# Minibinder changes against a Brevibacillus DUF4937 protein

The target was a DUF4937 domain-containing protein from Brevibacillus.

Target sequence: MLIKWIACQVREGQKQSFSRGQEQWRAVREVDGFLGQAGGWNVSDPAEAVILAFWRDEAAYRAFMANHHDPIFAKTRQQQTYERIRVELYERVRDMPGTMENVLDALAVGKWLRLERRPVLPEADSLAGWTGAAAGVAGKAVKDGGRFLVATVWDAAQPDQEGTSGAIIAALEDAWLVLP

Starting binder: GMTPREIVRKIAREALDKDRGEEIMYELDEGEYDNEEVILVQAIRKALRYIIKLLEEIEAGEIDEEEAEEKLEEFLEEVLEQLDREMEELERR

Computed backbone of the complex, before any changes:
């Protein structure tokens, strides 16, 4: 499973336009190897849009980027709404069941997304800070062997931001949810 | 430094085979970009997708290299014109 983390710094007054553009990404739901996508606004930086996408494997993702991504992106006109975009890619290395079996199932009911970068893959015991999540996933950065992502989805109370490298919490937007 | 147009043409010349073109497109995905860089990356990716298509057509015997070069030059002019329009629109904001 390939995990894509997108962060956009949205320009003042452009949040509605960005959000309308993000809704057009539902076009991706029928692309081969697409597994799910969710996103929302960073609770600590209301101008930052946060999106997390899941792909079956690198081959499916490369095919998507080669054949489908850019025409969809152009139609959204989202590049006009933000000043900066960051994209990080991770390969899943651990599933983290909670009240649900996996993070993909949790997307359907998620209200919050918690993202944390770590310098070392946490031991199972050190993941206790995500206790109460619906589910999560840990990934290893594709370009940087010393960087790991811990992503958890929450369906009730807002999670804490405390963590080794600081956490990003996004309030998920129902309209940005894309499921196959 | 190089202009956005010169960068697109340079990278198009570096995509000498399908594997190299696909690797460049994949490497350009991950990173941190401002608006001008996004427009530039999109132009580069559009050019690379077309080059890969042409290389596949040559391999299939549908066109030869001379035909492919003519098609590529025409398509690159379209990409560069679109790039110029997008850069100009960005500056008006």
């Amino acid at each position: 499973m390939l995990i894509k983390w997108i962060a956009c710094q949205v320009r003042e007054g452009q949040k509605q336009s960005f959000s309308r553009g993000q809704e057009q990404w539902r076009a991706v739901r029928e692309v081969d190897g697409f597994l799910g996508q969710a996103g929302g606004w960073n609770v600590s930086d209301p101008a930052e849009a946060v999106i997390l996408a899941f792909w079956r494997d690198e081959a499916a993702y490369r095919a998507f980027m080669a054949n489908h991504h850019d025409p969809i992106f152009a139609k959204t006109r989202q590049q006009q709404t933000y000043e900066r975009i960051r994209v990080e890619l991770y390969e899943r290395v651990r599933d983290m069941p909670g009240t649900m079996e996996n993070v993909l199932d949790a997307l359907a009911v998620g209200k919050w997304l918690r993202l944390e970068r770590r310098p070392v893959l946490p031991e199972a015991d050190s993941l206790a800070g995500w206790t109460g999540a619906a589910a999560g996933v840990a990934g290893k950065a594709v370009k940087d062997g010393g960087r790991f992502l811990v992503a958890t989805v929450w369906d009730a109370a807002q999670p804490d931001q405390e963590g080794t490298s600081g956490a990003i919490i996004a309030a998920l937007e129902d309209a940005w949810l894309v499921l196959p | 430094g190089m202009t956005p147009r010169e960068i697109v043409r340079k990278i198009a010349r570096e995509a000498l085979d399908k594997d190299r073109g696909e690797e460049i497109m994949y490497e350009l995905d991950e990173g941190e970009y401002d608006n001008e860089e996004v427009i530039l990356v999109q132009a580069i990716r559009k050019a690379l997708r077309y080059i890969i298509k042409l290389l596949e057509e040559i391999e299939a015997g549908e066109i030869d290299e001379e035909e492919a070069e003519e098609k590529l030059e025409e398509f690159l002019e379209e990409v560069l014109e679109q790039l110029d329009r997008e850069m100009e629109e960005l500056e008006r904001r």

All structures and binding outcomes here were computed rather than measured.

## 1. D34P/R45Q

D34P/R45Q caused a large predicted loss against the starting design, the first template, and the mutant could not be placed reliably. Binder R45, in helix 3, had formed a salt bridge with target D70 and a hydrogen bond to the target's M65 backbone. Glutamine lacks that charge, while proline may have distorted the binder's short strand at 34.

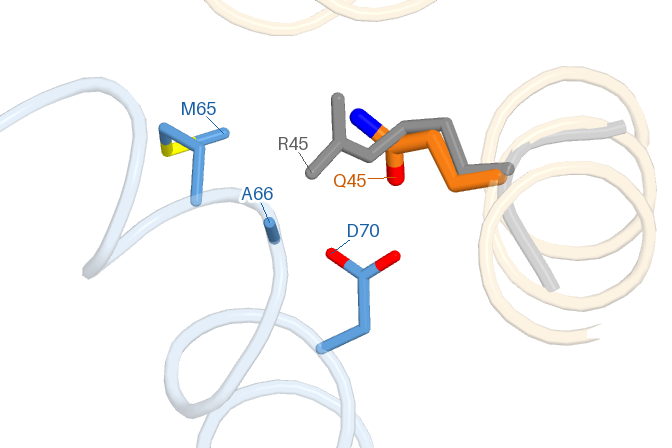
R45Q laid onto the template's pose near target M65, A66 and D70, with the old side chain gray, the new one orange and target residues blue. Here and below, any dashes link polar atoms that lie close in one sampled model; the description keeps to bonds found in a majority of the models.

## 2. G31M/N35V

Computed binding went down sharply with G31M/N35V. Binder loop residue 31 kept its backbone hydrogen bond to target V87, but valine at 35, in helix 3, lacked asparagine's bond to the target's Y82 backbone. Binder E23 and Y26 also lost contacts, suggesting a wider shift.

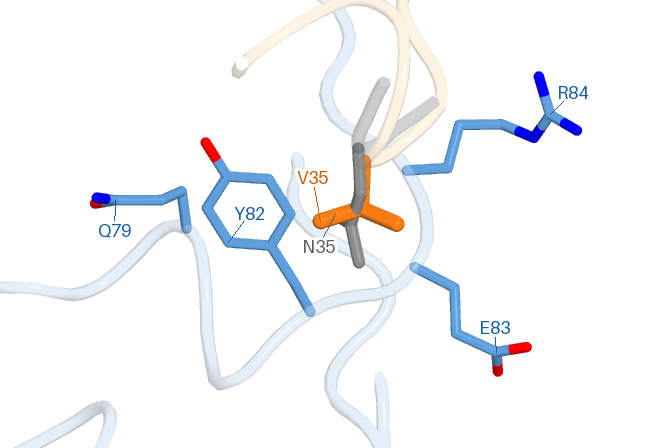
N35V beside target Q79, Y82, E83 and R84.

## 3. E30Q/D34T

E30Q/D34T gave a predicted gain and became the template. Binder loop residue 30 stayed against target L89 and K143 but gave up a salt bridge to R147 and contact with E88. Position 34 remained peripheral, while binder E32 gained a salt bridge to target R84. Threonine suits strands and may have steadied this one, though neither change was tested alone.

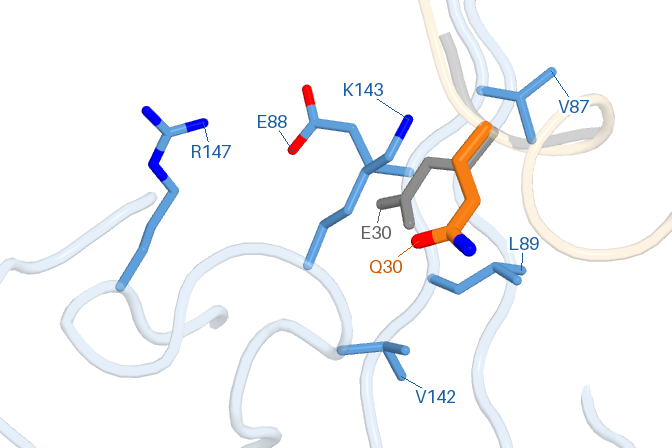
E30Q among target E88, L89, K143 and R147.

## 4. E23G/E32R

Predicted affinity was far lower for E23G/E32R, with no dependable binding arrangement. Binder E23, in helix 2, had paired with target R62, and strand residue E32 had lain against target R84 and R86. The mutant removed both acids and probably introduced repulsion at 32.

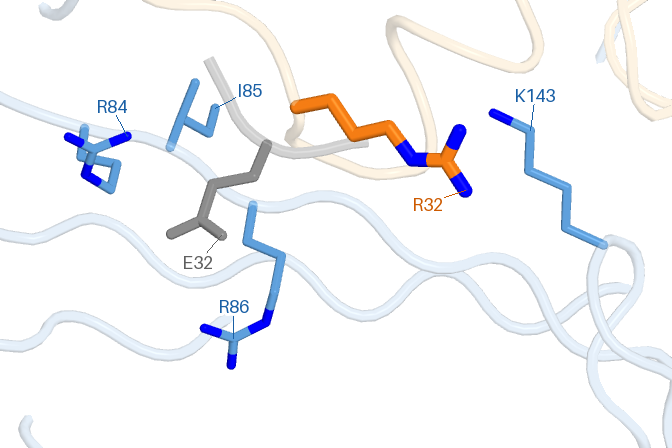
E32R laid onto the template's pose near target R84, I85 and R86.

## 5. D29I/E32W

With D29I/E32W, predicted binding was much weaker and the binder's placement uncertain. Binder D29, in helix 2, had touched target M65 and hydrogen-bonded to Y61. Isoleucine could not supply that bond, nor could tryptophan replace the salt bridge from binder E32 to target R84.

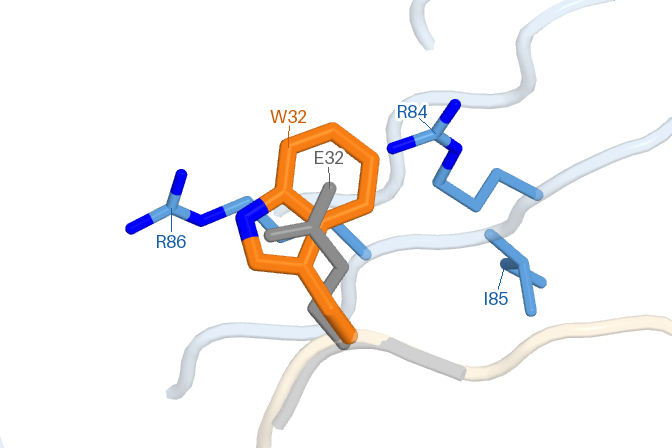
E32W beside target R84, I85 and R86.

## 6. Y26F/E57K/E86K

Computed binding went up with Y26F/E57K/E86K, which was carried forward. In binder helix 2, F26 nestled against target E58, Y61, R62, L89 and V142 just as tyrosine had, so the hydroxyl appeared dispensable. Binder positions 57 and 86, in helices 3 and 4, stayed clear of the target. Binder N35 gained hydrogen bonds to target Q79, but the contacts did not reveal which change helped.

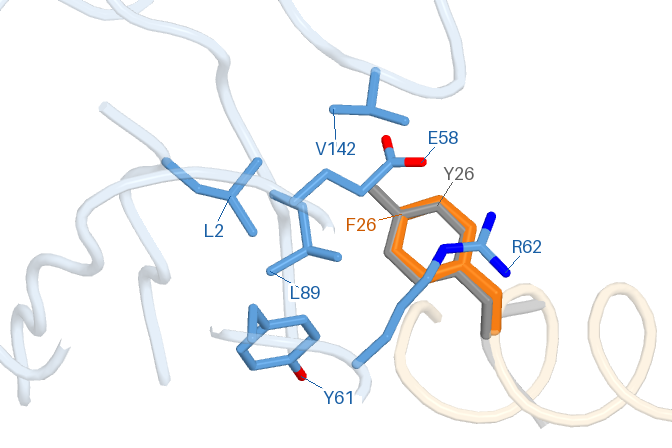
Y26F among target E58, Y61, R62, L89 and V142.

## 7. E32Y/R45L

E32Y/R45L brought a large predicted loss and no trustworthy model of the complex. Two uncharged side chains replaced the binder's salt-bridge partners for target R84 and D70. Losing either pairing, or both, could have been responsible.

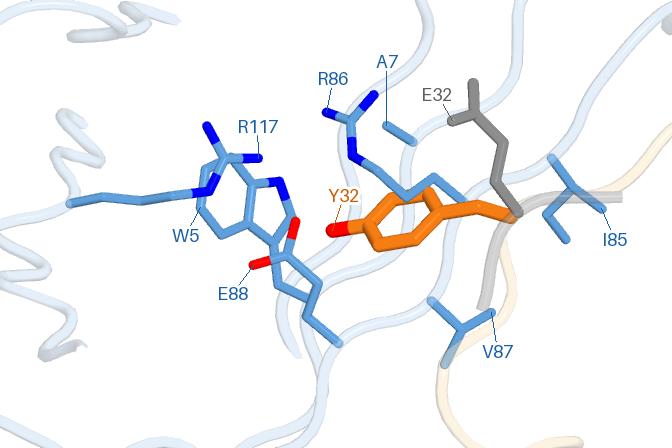
E32Y laid onto the template's pose near target I85, R86, V87 and E88.

## 8. F26R/E27F/Q30Y

Predicted binding was much weaker for F26R/E27F/Q30Y. Binder R26 abandoned most of the ring's contacts and sat against target R62, a likely source of repulsion. Binder F27 lost glutamate's backbone hydrogen bond to target K143, and the E23 salt bridge to target R62 disappeared. Binder Y30 reached target V87, apparently without compensating.

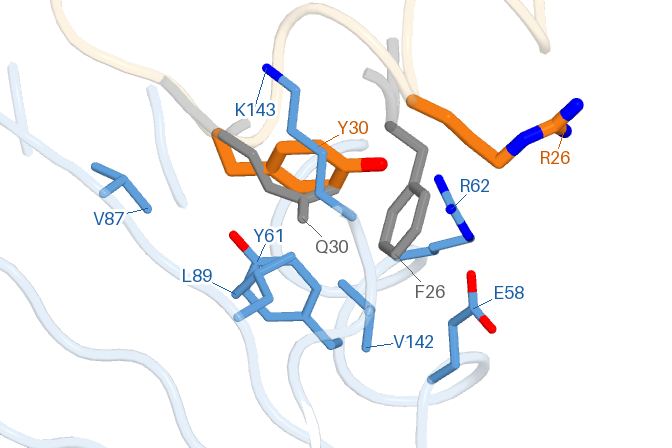
F26R and Q30Y near target Y61, R62, V87, L89 and K143.

## 9. E23S/Q30Y

E23S/Q30Y lowered predicted affinity. Binder S23 only grazed target R62, where glutamate had formed a salt bridge. Binder Y30 retained target L89 and K143 and again added V87. The missing charge pair was the more visible explanation, although a cost from tyrosine remained possible.

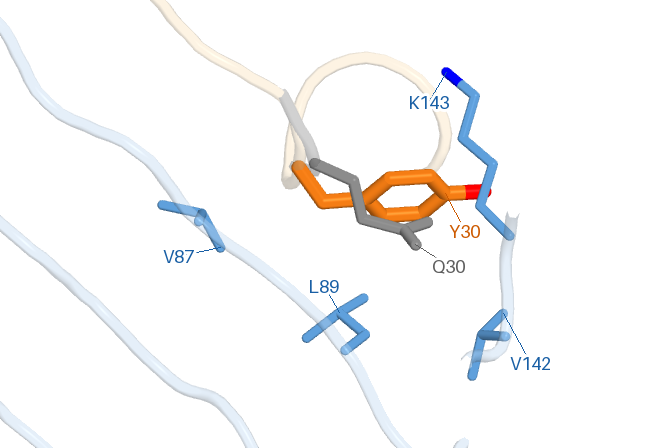
Q30Y beside target V87, L89, V142 and K143.

## 10. Q30F/V38S

Computed binding fell steeply with Q30F/V38S. Binder F30 made the same contacts as tyrosine had. In helix 3, binder V38 had rested against target F73 and Q79; serine hydrogen-bonded to Q79 but left F73, and binder N35 lost bonds to Q79. The small polar side chain probably covered this partly hydrophobic patch poorly.

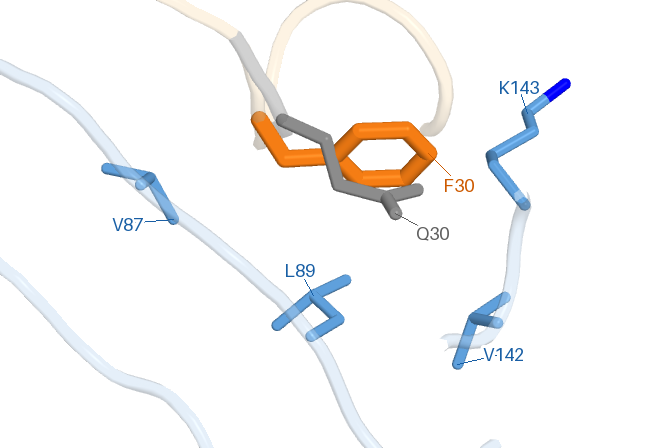
Q30F beside target V87, L89, V142 and K143.

## 11. Q30I/R49K

Predicted affinity was about the same for Q30I/R49K, so the template stayed. Binder I30 touched target L89 and K143 as glutamine had. In helix 3, binder K49 preserved arginine's salt bridge to target D70 and added a hydrogen bond to the A66 backbone. Either positive side chain seemed to serve there.

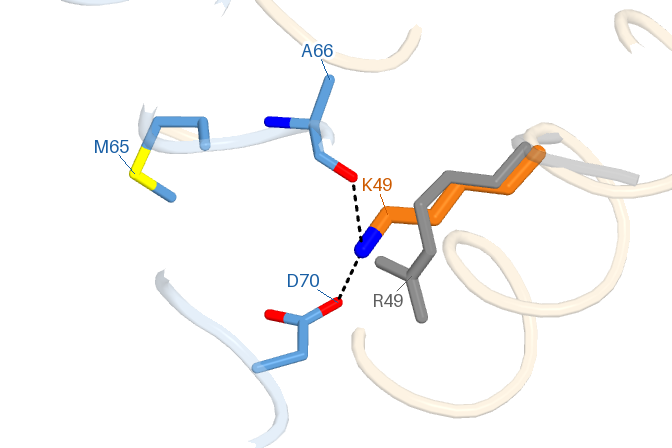
R49K near target M65, A66 and D70.

## 12. F26H/R49N

F26H/R49N produced a predicted loss. Binder H26 hydrogen-bonded to target E58 and R62 but no longer reached Y61, L89 or V142. Binder N49 touched target A66 without bridging to D70, and binder E23 lost its pairing with target R62. The new hydrogen bonds apparently did not repay the lost hydrophobic and charged contacts.

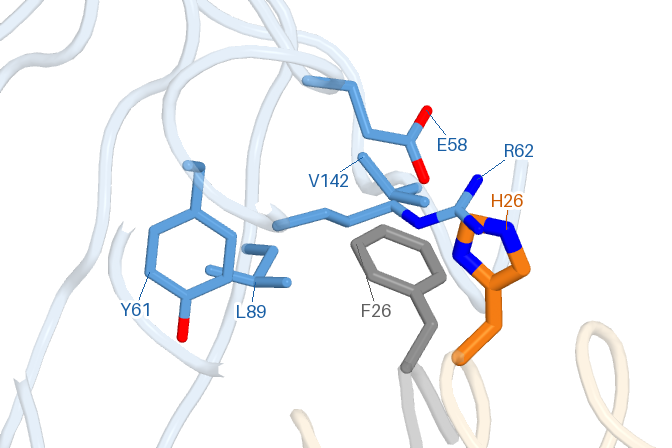
F26H among target E58, Y61, R62, L89 and V142.

## 13. Q30E/N35S

Q30E/N35S left computed binding essentially unchanged and was not kept. Binder E30 recovered its salt bridge to target R147, and binder S35 reproduced asparagine's contacts with target Q79, Y82 and E83. This suggested that the bridge added little overall and that a smaller residue fitted at 35.

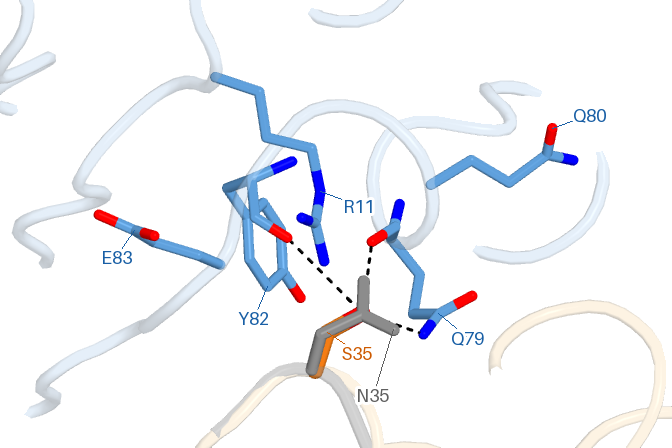
N35S beside target Q79, Q80, Y82 and E83.

## 14. N35A/L90W

Predicted binding was stronger with N35A/L90W, which became the template. Binder A35 shed asparagine's side-chain hydrogen bonds but kept backbone bonds to target Q79 and E83 and sat against Y82 and E83. In helix 4, binder W90 brushed target R11, Q79 and Q80, where leucine had made no lasting contact. Alanine's compact fit and helix preference may have helped, as may tryptophan's reach.

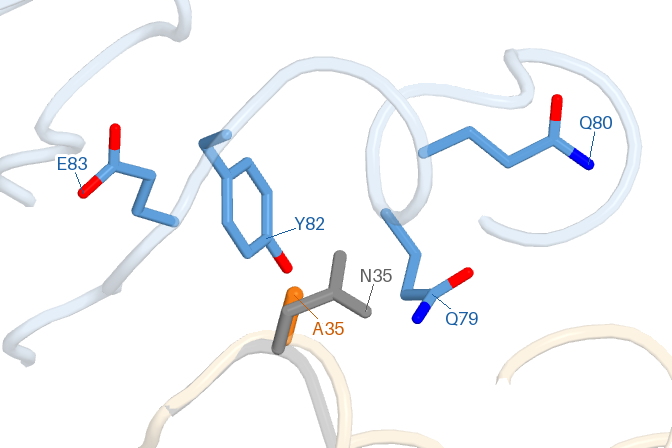
N35A beside target Q79, Q80, Y82 and E83.

## 15. D29K/E32D/R45W

D29K/E32D/R45W sent computed binding far down, leaving the binder's position unresolved. The changes reversed the binder's charge beside target Y61 and M65, shortened the acid facing target R84, and removed a partner of target D70. With three sites disturbed, aspartate at 32 could not be judged separately.

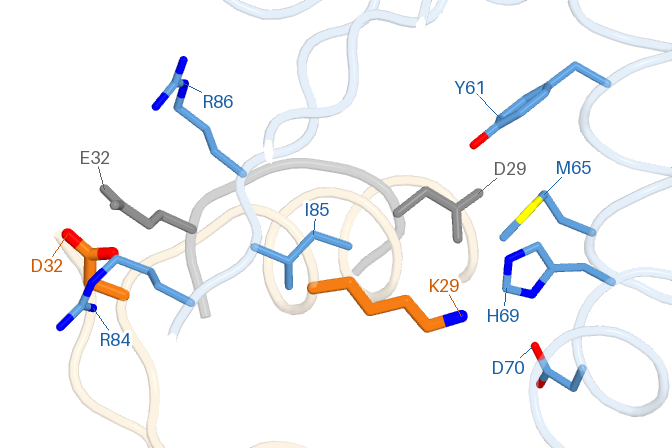
E32D and D29K laid onto the template's pose near target Y61, M65, R84 and R86.

## 16. E23F/D29M

Predicted affinity was lower for E23F/D29M. Binder F23 made no persistent contact in place of the salt bridge to target R62, and binder M29 kept target M65 but lost Y61. Binder F26 also slipped from target V142. A new salt bridge from binder E27 to target K143 seemingly could not offset this.

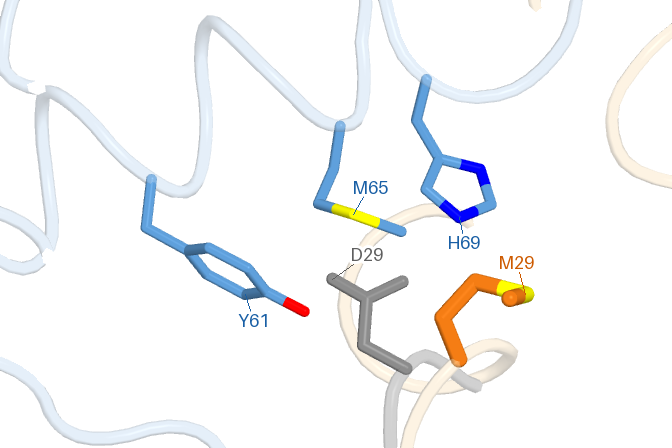
D29M near target Y61, M65 and H69.

## 17. V38L/R45N

A large predicted loss followed V38L/R45N. Binder L38 kept target F73 and Q79 and added Y82, but binder N45 lost hold of both target M65 and D70. Binder Q42 also left target F73. Losing arginine fitted the earlier results at 45, though leucine may have displaced its neighbors too.

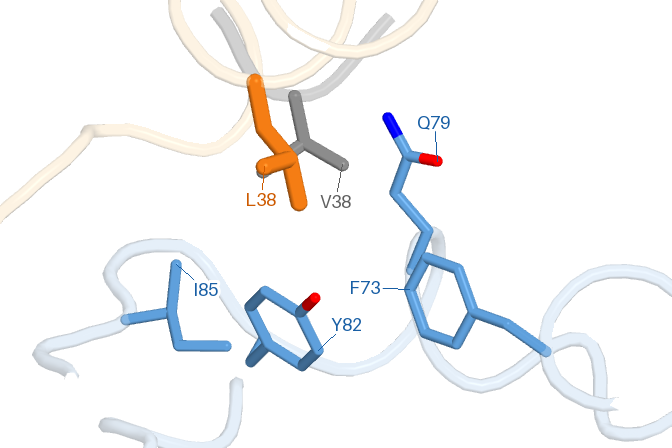
V38L among target F73, Q79, Y82 and I85.

## 18. G31N/V38I

G31N/V38I weakened predicted binding. Binder N31 preserved the backbone hydrogen bond to target V87, and binder I38 added target I85 to valine's contacts. The contacts did not explain the loss; the loop may have needed glycine's flexibility, or isoleucine may have been too bulky.

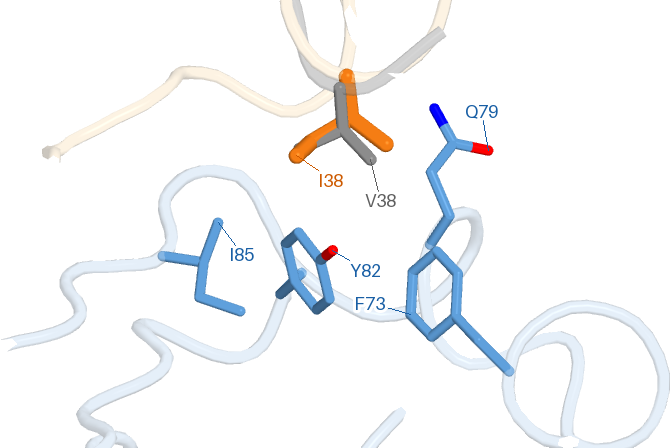
V38I among target F73, Q79, Y82 and I85.

## The final design

The best design was mutant 14, carrying Y26F/E30Q/D34T/N35A/E57K/E86K/L90W. Its predicted binding was far stronger than the starting design's, and its interface was modelled with confidence.

Final binder: GMTPREIVRKIAREALDKDRGEEIMFELDQGEYTAEEVILVQAIRKALRYIIKLLEKIEAGEIDEEEAEEKLEEFLEEVLEQLDRKMEEWERR

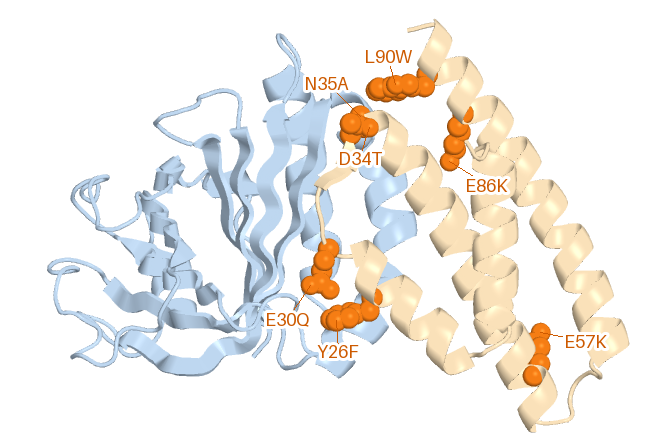
The whole final complex, with the target pale blue, the binder pale orange and side chains that differ from the start as orange spheres.

## What the predictions favored

The predictions favored a binder that paired its backbone with the target's strand, through binder G31 and Y33 to target V87 and I85, and matched the surrounding charges. That meant glutamates at binder 23 and 32 for target R62 and R84, and arginine at 45 plus arginine or lysine at 49 for target D70. Every mutant replacing E32 or R45 had far weaker predicted binding, although each carried other changes.

Hydrophobic contact was best supplied by phenylalanine at binder 26, against target Y61, L89 and V142, and valine at 38, against target F73. Small residues suited binder 35, with alanine in the best design and serine tolerated. Binder 30 accepted glutamine, glutamate or isoleucine.

The predictions argued against removing those salt bridges, putting positive charge opposite target R62 or R84, or trading hydrophobic contact for hydrogen bonds at binder 26 and 38. More tentatively, they favored keeping binder D29 and G31 and avoiding aromatic rings at 30, proline at 34 and larger side chains at 38.